# Fitting a helical minibinder to a Microbacterium core-binding domain

A surface that mixes hydrocarbon, charged groups and exposed backbone poses a difficult chemical problem: a binder must cover the nonpolar parts while replacing the water it strips from the polar ones. The target here, a core-binding (CB) domain-containing protein from Microbacterium, offered such a surface across its helices and loops. The starting binder was a 66-residue miniprotein that met it with two helices. All structures and binding outcomes below came from computation, not measurement.

Target sequence: MTTKQPAGQGGGGEKQQRRSRSRQPGSIQAYDTDAGKRWRFQIYVLKDPEYPEMGSRRLTRSGFTSTDEANDALQEALKQRKQNEKFGNKVPAVGTYADEWAAGLKLAASTITGYKKIIRNHIRPQLGAIRLDKLTATRIARHYRDLEDHGRNDEYGKGQPLSANSVHKVHVVLGAILDAGT

Starting binder: SEERRENEEQLPMLRRLLAGFRAQVERLRAMPERSEDDEEDLAEFEEMYRNVKRDYRAIRRELRRQ

Here is the predicted structure of the unmutated complex.
């Protein structure tokens, strides 16, 4: 008696029934278990349909005992994905909005360059993926503390801690960005 | 005109920046003692305030002519 453990290398038994009509077509893969052949599928879905910039995740459903069962489940998942995408994309992420804010400024070029550096170095790495309407004062306050304690803290490494006055400069710029967005 | 609309859209944002930089200048000037780093930061906030104020005034003048 064994637990279900997909091998990840299964071949398809009925290739012509695995097509999908969505933007990311899924496929049905067969795999073997001690109890016999099983089927699974994987599709990509948005983590948050209103925030496509937050990226996608893989939705895996497995353990089906026939290709018909797997295909029915796949079609239902694709319908649900399409419905979720129809109602998303209305509120931008902070990073996207901040870049658009800077691009629209009618200020001296050197001033705009300074704001773009603040956005790139101190706003986008930690806040950029957050949906504009989900960014809270508490999250912002935590971000300022992180900048003073550690500086930039993202997947590319850590920068130097910011002085309190440098954090105040970030605060002025972020405040202007968020005021434009409300 | 489209140029007029673009100029009008800049004013609220520039006022927000001016208010923010002025608040930082006032905070630093109110400190009982300032380090050499604080003096450099004060000068920088004063420069940022002046730069935005210059552009704000220029847009206000252009709107009066339009």
């Amino acid at each position: 008696m064994t637990t279900k453990q997909p091998a990840g290398q299964g071949g398809g038994g009925e290739k012509q029934q695995r097509r999908s009509r969505s933007r990311q077509p899924g496929s049905i893969q067969a795999y073997d278990t001690d109890a016999g052949k099983r089927w699974r599928f994987q599709i990509y879905v948005l983590k948050d349909p209103e925030y496509p910039e937050m990226g996608s995740r893989r939705l895996t459903r497995s353990g089906f005992t026939s290709t018909d069962e797997a295909n029915d489940a796949l079609q239902e998942a694709l319908k649900q994905r399409k419905q979720n995408e129809k109602f998303g994309n209305k509120v931008p992420a902070v990073g996207t909005y901040a870049d658009e804010w800077a691009a629209g400024l009618k200020l001296a070029a050197s001033t705009i360059t300074g704001y773009k550096k603040i956005i790139r170095n101190h706003i986008r790495p930690q806040l950029g993926a957050i949906r504009l309407d989900k960014l809270t004062a508490t999250r912002i306050a935590r971000h300022y503390r992180d900048l003073e304690d550690h500086g930039r803290n993202d997947e590319y490494g850590k920068g130097q801690p910011l002085s309190a006055n440098s954090v105040h400069k970030v605060h002025v710029v972020l405040g202007a960005i968020l005021d434009a967005g409300t | 005109s489209e140029e007029r609309r673009e100029n009008e859209e800049q004013l609220p944002m520039l006022r927000r920046l001016l208010a923010g930089f002025r608040a930082q200048v006032e905070r630093l000037r109110a400190m009982p003692e300032r380090s050499e780093d604080d003096e450099e930061d004060l000068a920088e906030f004063e420069e940022m305030y002046r730069n935005v104020k210059r552009d704000y005034r220029a847009i206000r003048r252009e709107l009066r002519r339009q």

Each variant was made from the current lead, initially the starting binder, and compared with it. Edited residues always belong to the binder.

## Phe45 to His

Phe45, on the second helix, rested against target Lys169. Histidine scored above it, and this variant became the lead. The new ring kept that contact, reached target Asn165 and hydrogen-bonded to its backbone. A ring bearing polar nitrogens probably suited this polar region better, although contacts elsewhere shifted too.

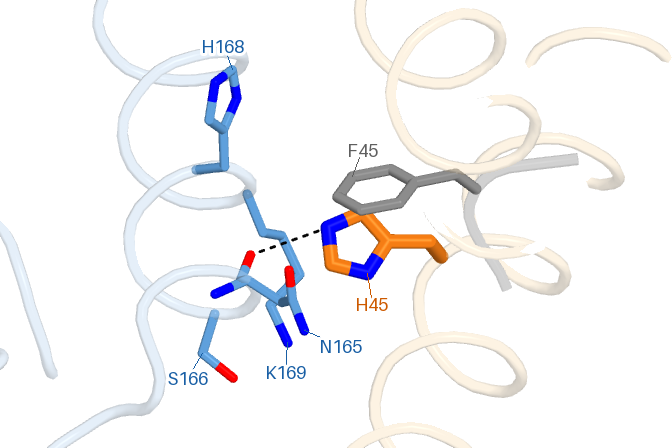
Phe45 to His beside target Asn165 and Lys169, with the old side chain gray, the new one orange and target residues blue. Here and below, any dashes link polar atoms that lie close in one sampled model; only those that persist from model to model count as bonds in the text.

## Leu17 to Met

On the first helix, Leu17 lay against target Tyr115 and Ala176. Computed binding went down with methionine, and leucine stayed. Met17 additionally reached target Val172 and Val173, but binder Phe21 lost touch with Tyr115. The longer, more flexible chain may have unsettled neighbouring packing.

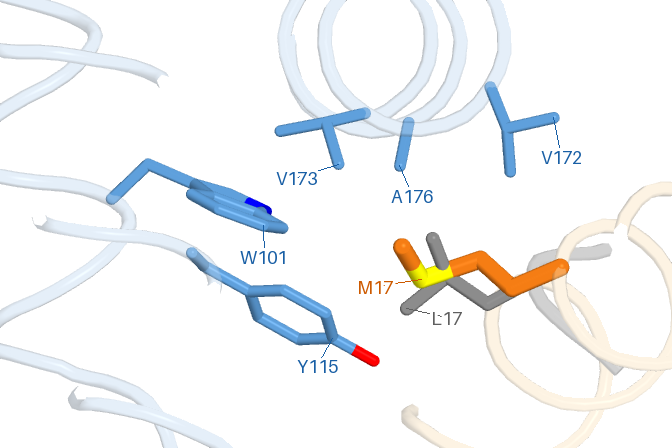
Leu17 to Met among target Trp101, Tyr115, Val172, Val173 and Ala176.

## Val52 to His

Val52, on the second helix, only grazed target Thr111 and Tyr115. Histidine was predicted to be severely damaging and was discarded. No reliable bound arrangement emerged, perhaps because the space could not accommodate a ring.

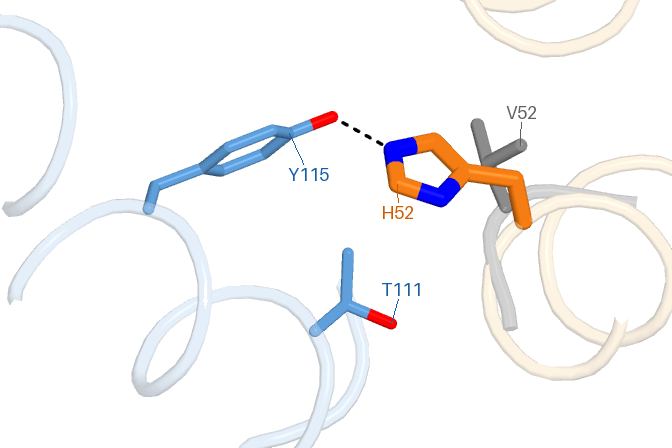
Val52 to His near target Thr111 and Tyr115.

## Gln10 to Leu

Gln10, on the first helix, leaned on target Lys106 and hydrogen-bonded to its backbone. The leucine variant scored far below the current lead, with no dependable model of the complex. Leucine cannot make that bond, which may have been part of the cost.

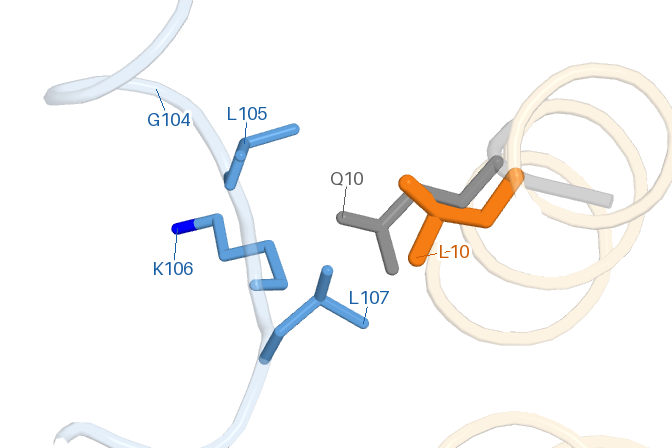
Gln10 to Leu beside target residues Gly104 to Leu107.

## Arg16 to Lys

Arg16, on the first helix, formed a salt bridge with target Asp179 and a hydrogen bond to the Gly175 backbone. Lysine was predicted to be tolerated, without gain, so arginine remained. Lys16 lost the backbone bond but kept the salt bridge and lay along Gly175 and Ala176, suggesting that either long, positive side chain could serve.

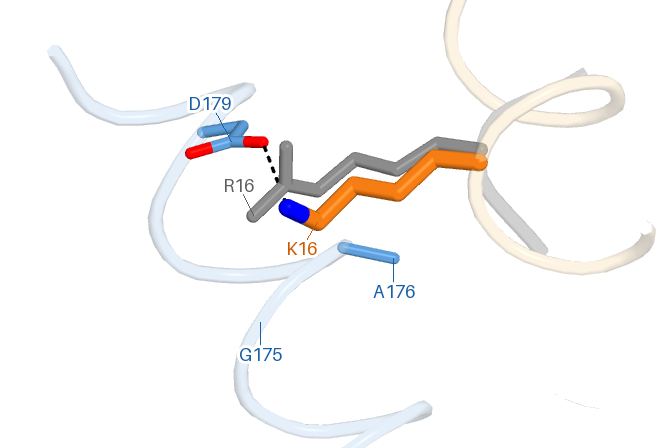
Arg16 to Lys near target Gly175, Ala176 and Asp179.

## Asp55 to Asn

From the second helix, Asp55 touched target Leu107 and hydrogen-bonded to Thr111 and the Ala108 backbone. Asparagine was predicted to diminish binding sharply and was not kept. The complex could not be modelled convincingly. Since the two residues are similar in size, the likely loss was the charged carboxylate, whose oxygens both accept hydrogen bonds.

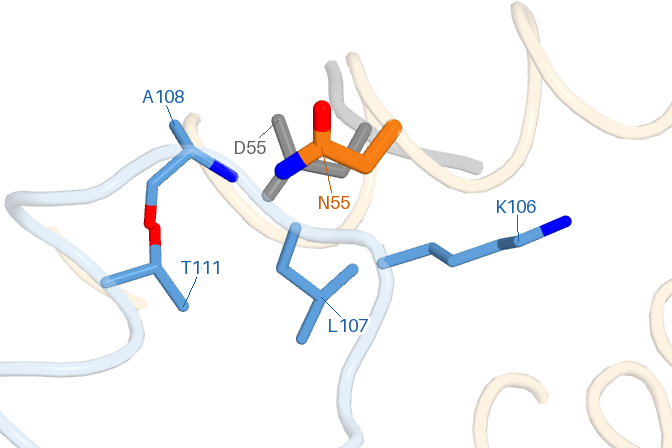
Asp55 to Asn beside target Lys106, Leu107, Ala108 and Thr111.

## Met48 to Leu

Met48, on the second helix, nestled against target Tyr115, Ile118 and Lys169. Computed binding went up with leucine, which joined His45 in the current lead. Leu48 retained Tyr115 and Lys169 but not Ile118 in this model, while binder Phe21 gained contact with Lys169. A shorter, less flexible side chain may have let the cluster settle more snugly.

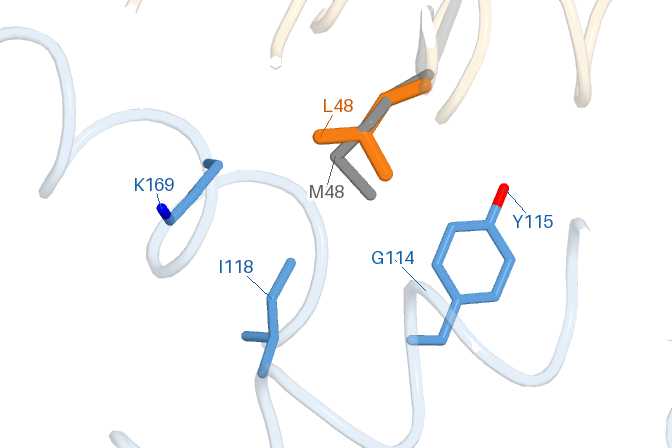
Met48 to Leu among target Gly114, Tyr115, Ile118 and Lys169.

## Val52 to His, alongside Leu48

In the updated lead, Val52 still made only glancing contact with target Thr111 and Tyr115. Histidine again scored far below valine and was dropped. With no credible complex on either background, crowding remained a plausible explanation.

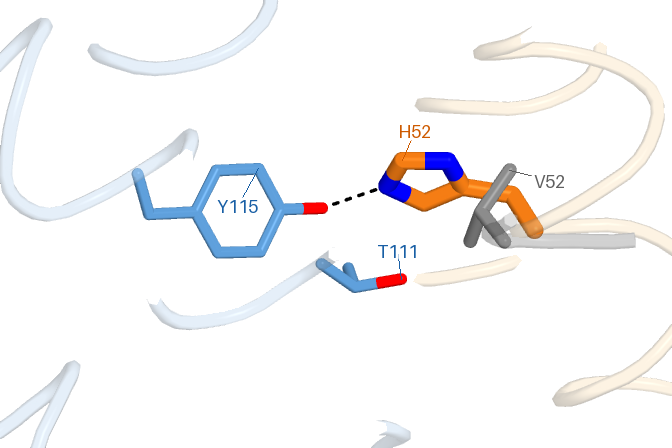
Val52 to His with target Thr111 and Tyr115.

## Glu6 to Asp, Leu17 to Glu and Leu28 to Tyr

Along the first helix, Glu6 brushed target Lys106, Leu17 sat against Tyr115, Val172 and Ala176, and Leu28 touched Asn165. The combined edits were predicted to be highly damaging, and none was retained. No trustworthy bound structure resulted. Burying a negative charge at position 17 was the obvious suspect, though its effect was not isolated.

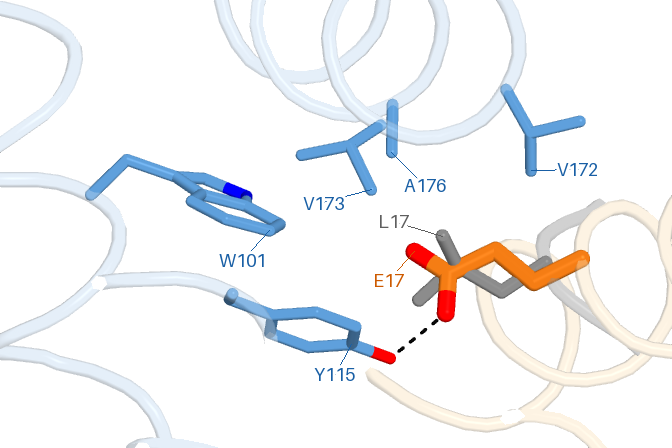
Leu17 to Glu among target Trp101, Tyr115, Val172, Val173 and Ala176.

## Leu17 to Met, Val52 to Thr and Arg54 to Ile

Leu17 occupied its nonpolar patch, Val52 skimmed target Thr111 and Tyr115, and Arg54, on the second helix, hydrogen-bonded to Ser110 and Thr111. This variant scored about level with the current lead, which stood. Met17 again reached target Val173, Thr52 hydrogen-bonded to Tyr115, and Ile54 made no lasting contact. Gains and losses may have cancelled. Threonine's similarity to valine fitted the idea that size mattered at position 52.

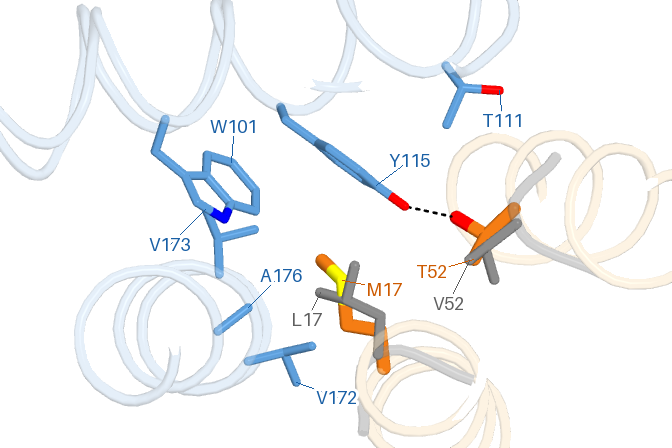
Leu17 to Met and Val52 to Thr, with target residues including Thr111, Tyr115 and Val173.

## Leu14 to Met, Asp41 to Ala and Ile59 to Leu

Leu14, on the first helix, touched target Leu107. On the second, Asp41 hydrogen-bonded to target Ser163 and lay against Asn165 and Ser166, while Ile59 scarcely reached Lys106 and Leu107. Together the edits were predicted to boost binding, and all three entered the lead.

Met14 kept Leu107, Ala41 kept Asn165 and Ser166, and Leu59 had no stable target partner. Nearby, binder Glu44 gained a hydrogen bond to target Ser166, and His45 gained one to the Lys169 backbone. Removing a partly buried charge at position 41 may have helped, but no single edit could be credited.

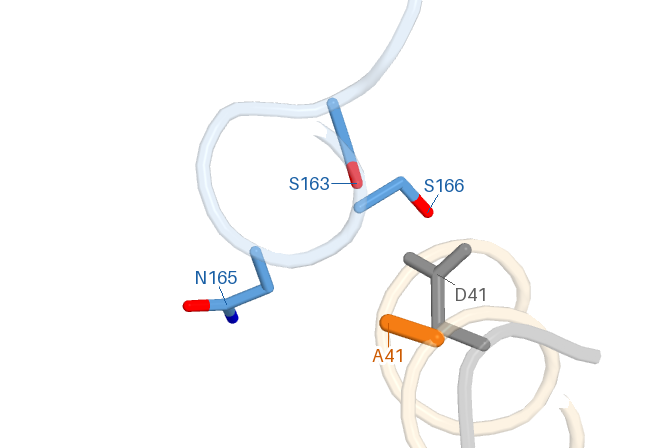
Asp41 to Ala beside target Ser163, Asn165 and Ser166.

## Asn51 to Ser

Asn51, on the second helix, rested on target Thr111. Computed binding fell steeply with serine, so asparagine was retained. Ser51 hydrogen-bonded to Thr111, yet distant contacts disappeared, including the salt bridge from binder Glu6 to target Lys106. The smaller residue may have let the binder shift, though the local contacts did not explain so large a drop.

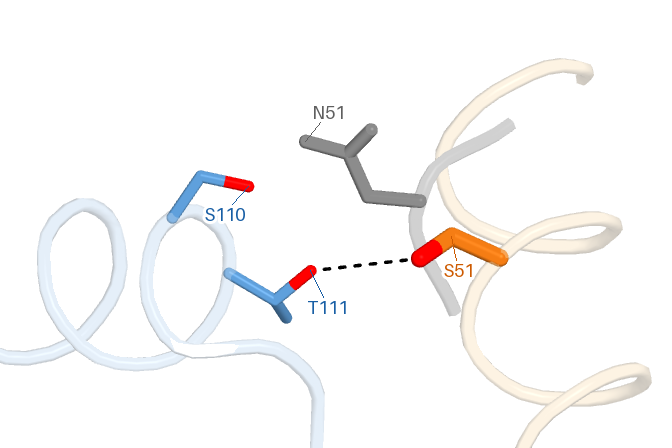
Asn51 to Ser near target Ser110 and Thr111.

## Glu44 to Gly, Arg54 to Glu and Asp55 to Asn

On the second helix, Glu44 bonded to target Ser166 and paired with Lys169, Arg54 bonded to Ser110 and Thr111, and Asp55 held Thr111 and the Ala108 backbone. The variant scored far below the current lead and was set aside without a reliable complex. Asn55 had been damaging alone and might have sufficed, though glycine also removed a salt bridge and tends to weaken helices.

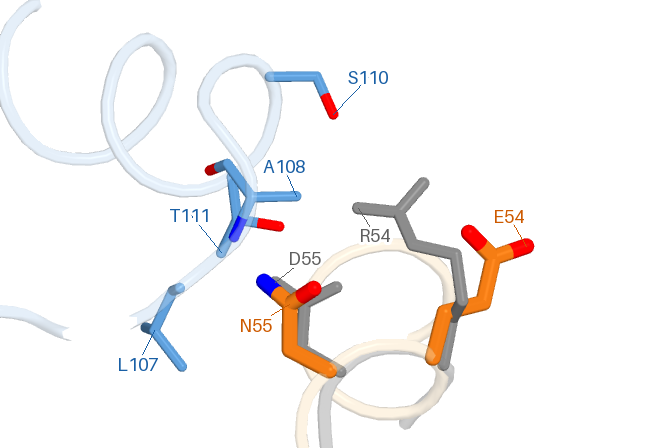
Asp55 to Asn and Arg54 to Glu, overlaid on the earlier design's pose, near target Leu107, Ala108, Ser110 and Thr111.

## Arg16 to Lys, on the updated lead

Arg16 now lay along target Gly175, Ala176 and Asp179, bonding to the Gly175 backbone. Lysine once more left computed binding essentially unchanged and was not adopted. It covered the same residues and formed a salt bridge with Asp179, which apparently offset the lost backbone bond.

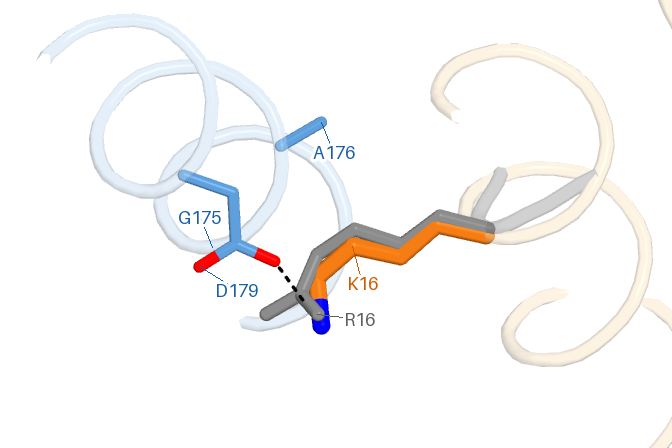
Arg16 to Lys with target Gly175, Ala176 and Asp179.

## Gln10 to Ser

Gln10 still touched target Lys106 and bonded to its backbone. Serine was predicted to diminish binding greatly, and glutamine stayed. Ser10 preserved both interactions, so the bond alone could not account for glutamine's value. Binder Gln24, Ala41 and Arg54 lost contacts, hinting that glutamine's length combined with its polar tip helped position the whole binder.

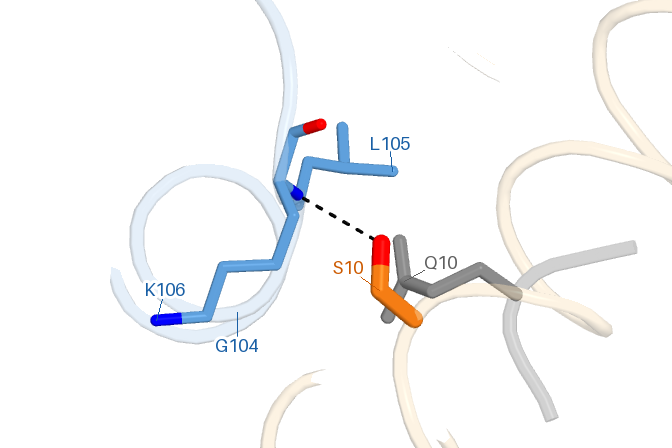
Gln10 to Ser beside target Gly104, Leu105 and Lys106.

## Arg54 to Gln

Arg54 hydrogen-bonded to target Ser110 and Thr111. Glutamine was predicted to be tolerated but no better, leaving the lead unchanged. Gln54 made no persistent target contact, so arginine's bonds probably contributed little, as is common where water competes for them.

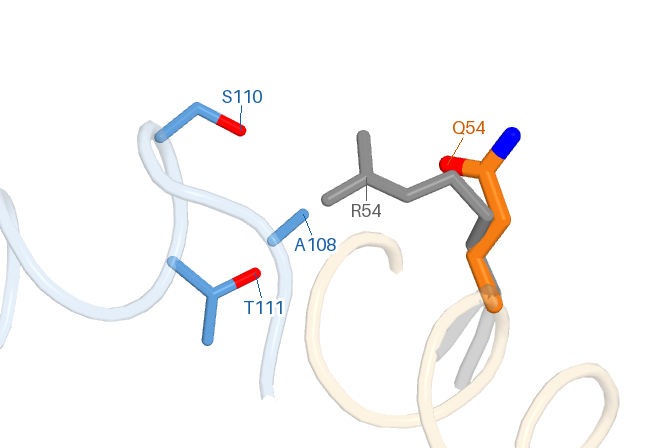
Arg54 to Gln near target Ala108, Ser110 and Thr111.

## Gln10 to Glu, Leu28 to Gln and Ala41 to Arg

Gln10 held the target's Lys106 backbone, Leu28 touched Asn165, and Ala41 sat against Asn165 and Ser166. Computed binding went down drastically, and the edits were discarded. No convincing complex was obtained. Arginine may have crowded position 41, or glutamate may have lacked a needed hydrogen-bond donor, but the causes could not be separated.

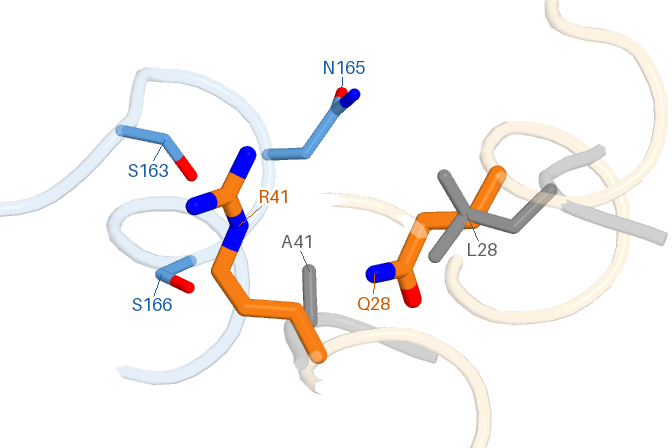
Ala41 to Arg and Leu28 to Gln, overlaid on the earlier design's pose, near target Ser163, Asn165 and Ser166.

## What this target wants from a binder

The best design carried Met14, Ala41, His45, Leu48 and Leu59. It scored far above the start, and its interface was modelled with confidence.

Final binder: SEERRENEEQLPMMRRLLAGFRAQVERLRAMPERSEDDEEALAEHEELYRNVKRDYRALRRELRRQ

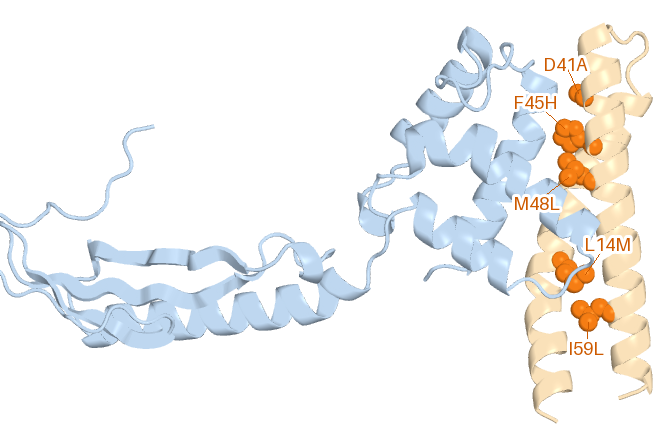
The final complex, with the target pale blue, the binder pale orange and side chains that differ from the start as orange spheres.

The predictions favored a nonpolar centre, with binder Leu17, Phe21 and Leu48 gathered around target Tyr115, and Met13 and Met14 covering target Trp101, Leu105 and Leu107. Leucine was preferred to methionine at both 17 and 48 when each was edited alone.

Around that centre, they favored specific polar residues: Gln10 at the target's Lys106 backbone, Asn51 against Thr111, the Asp55 carboxylate at Ala108 and Thr111, and His45 beside Lys169, which also paired with binder Glu44. Small, neutral Ala41 was favored only as part of a combination. Position 16 accepted arginine or lysine opposite target Asp179, and position 54 could give up its hydrogen bonds.

The predictions argued against histidine at 52, leucine or serine at 10, serine at 51 and asparagine at 55, and less conclusively against a charge at 17 or a bulky residue at 41.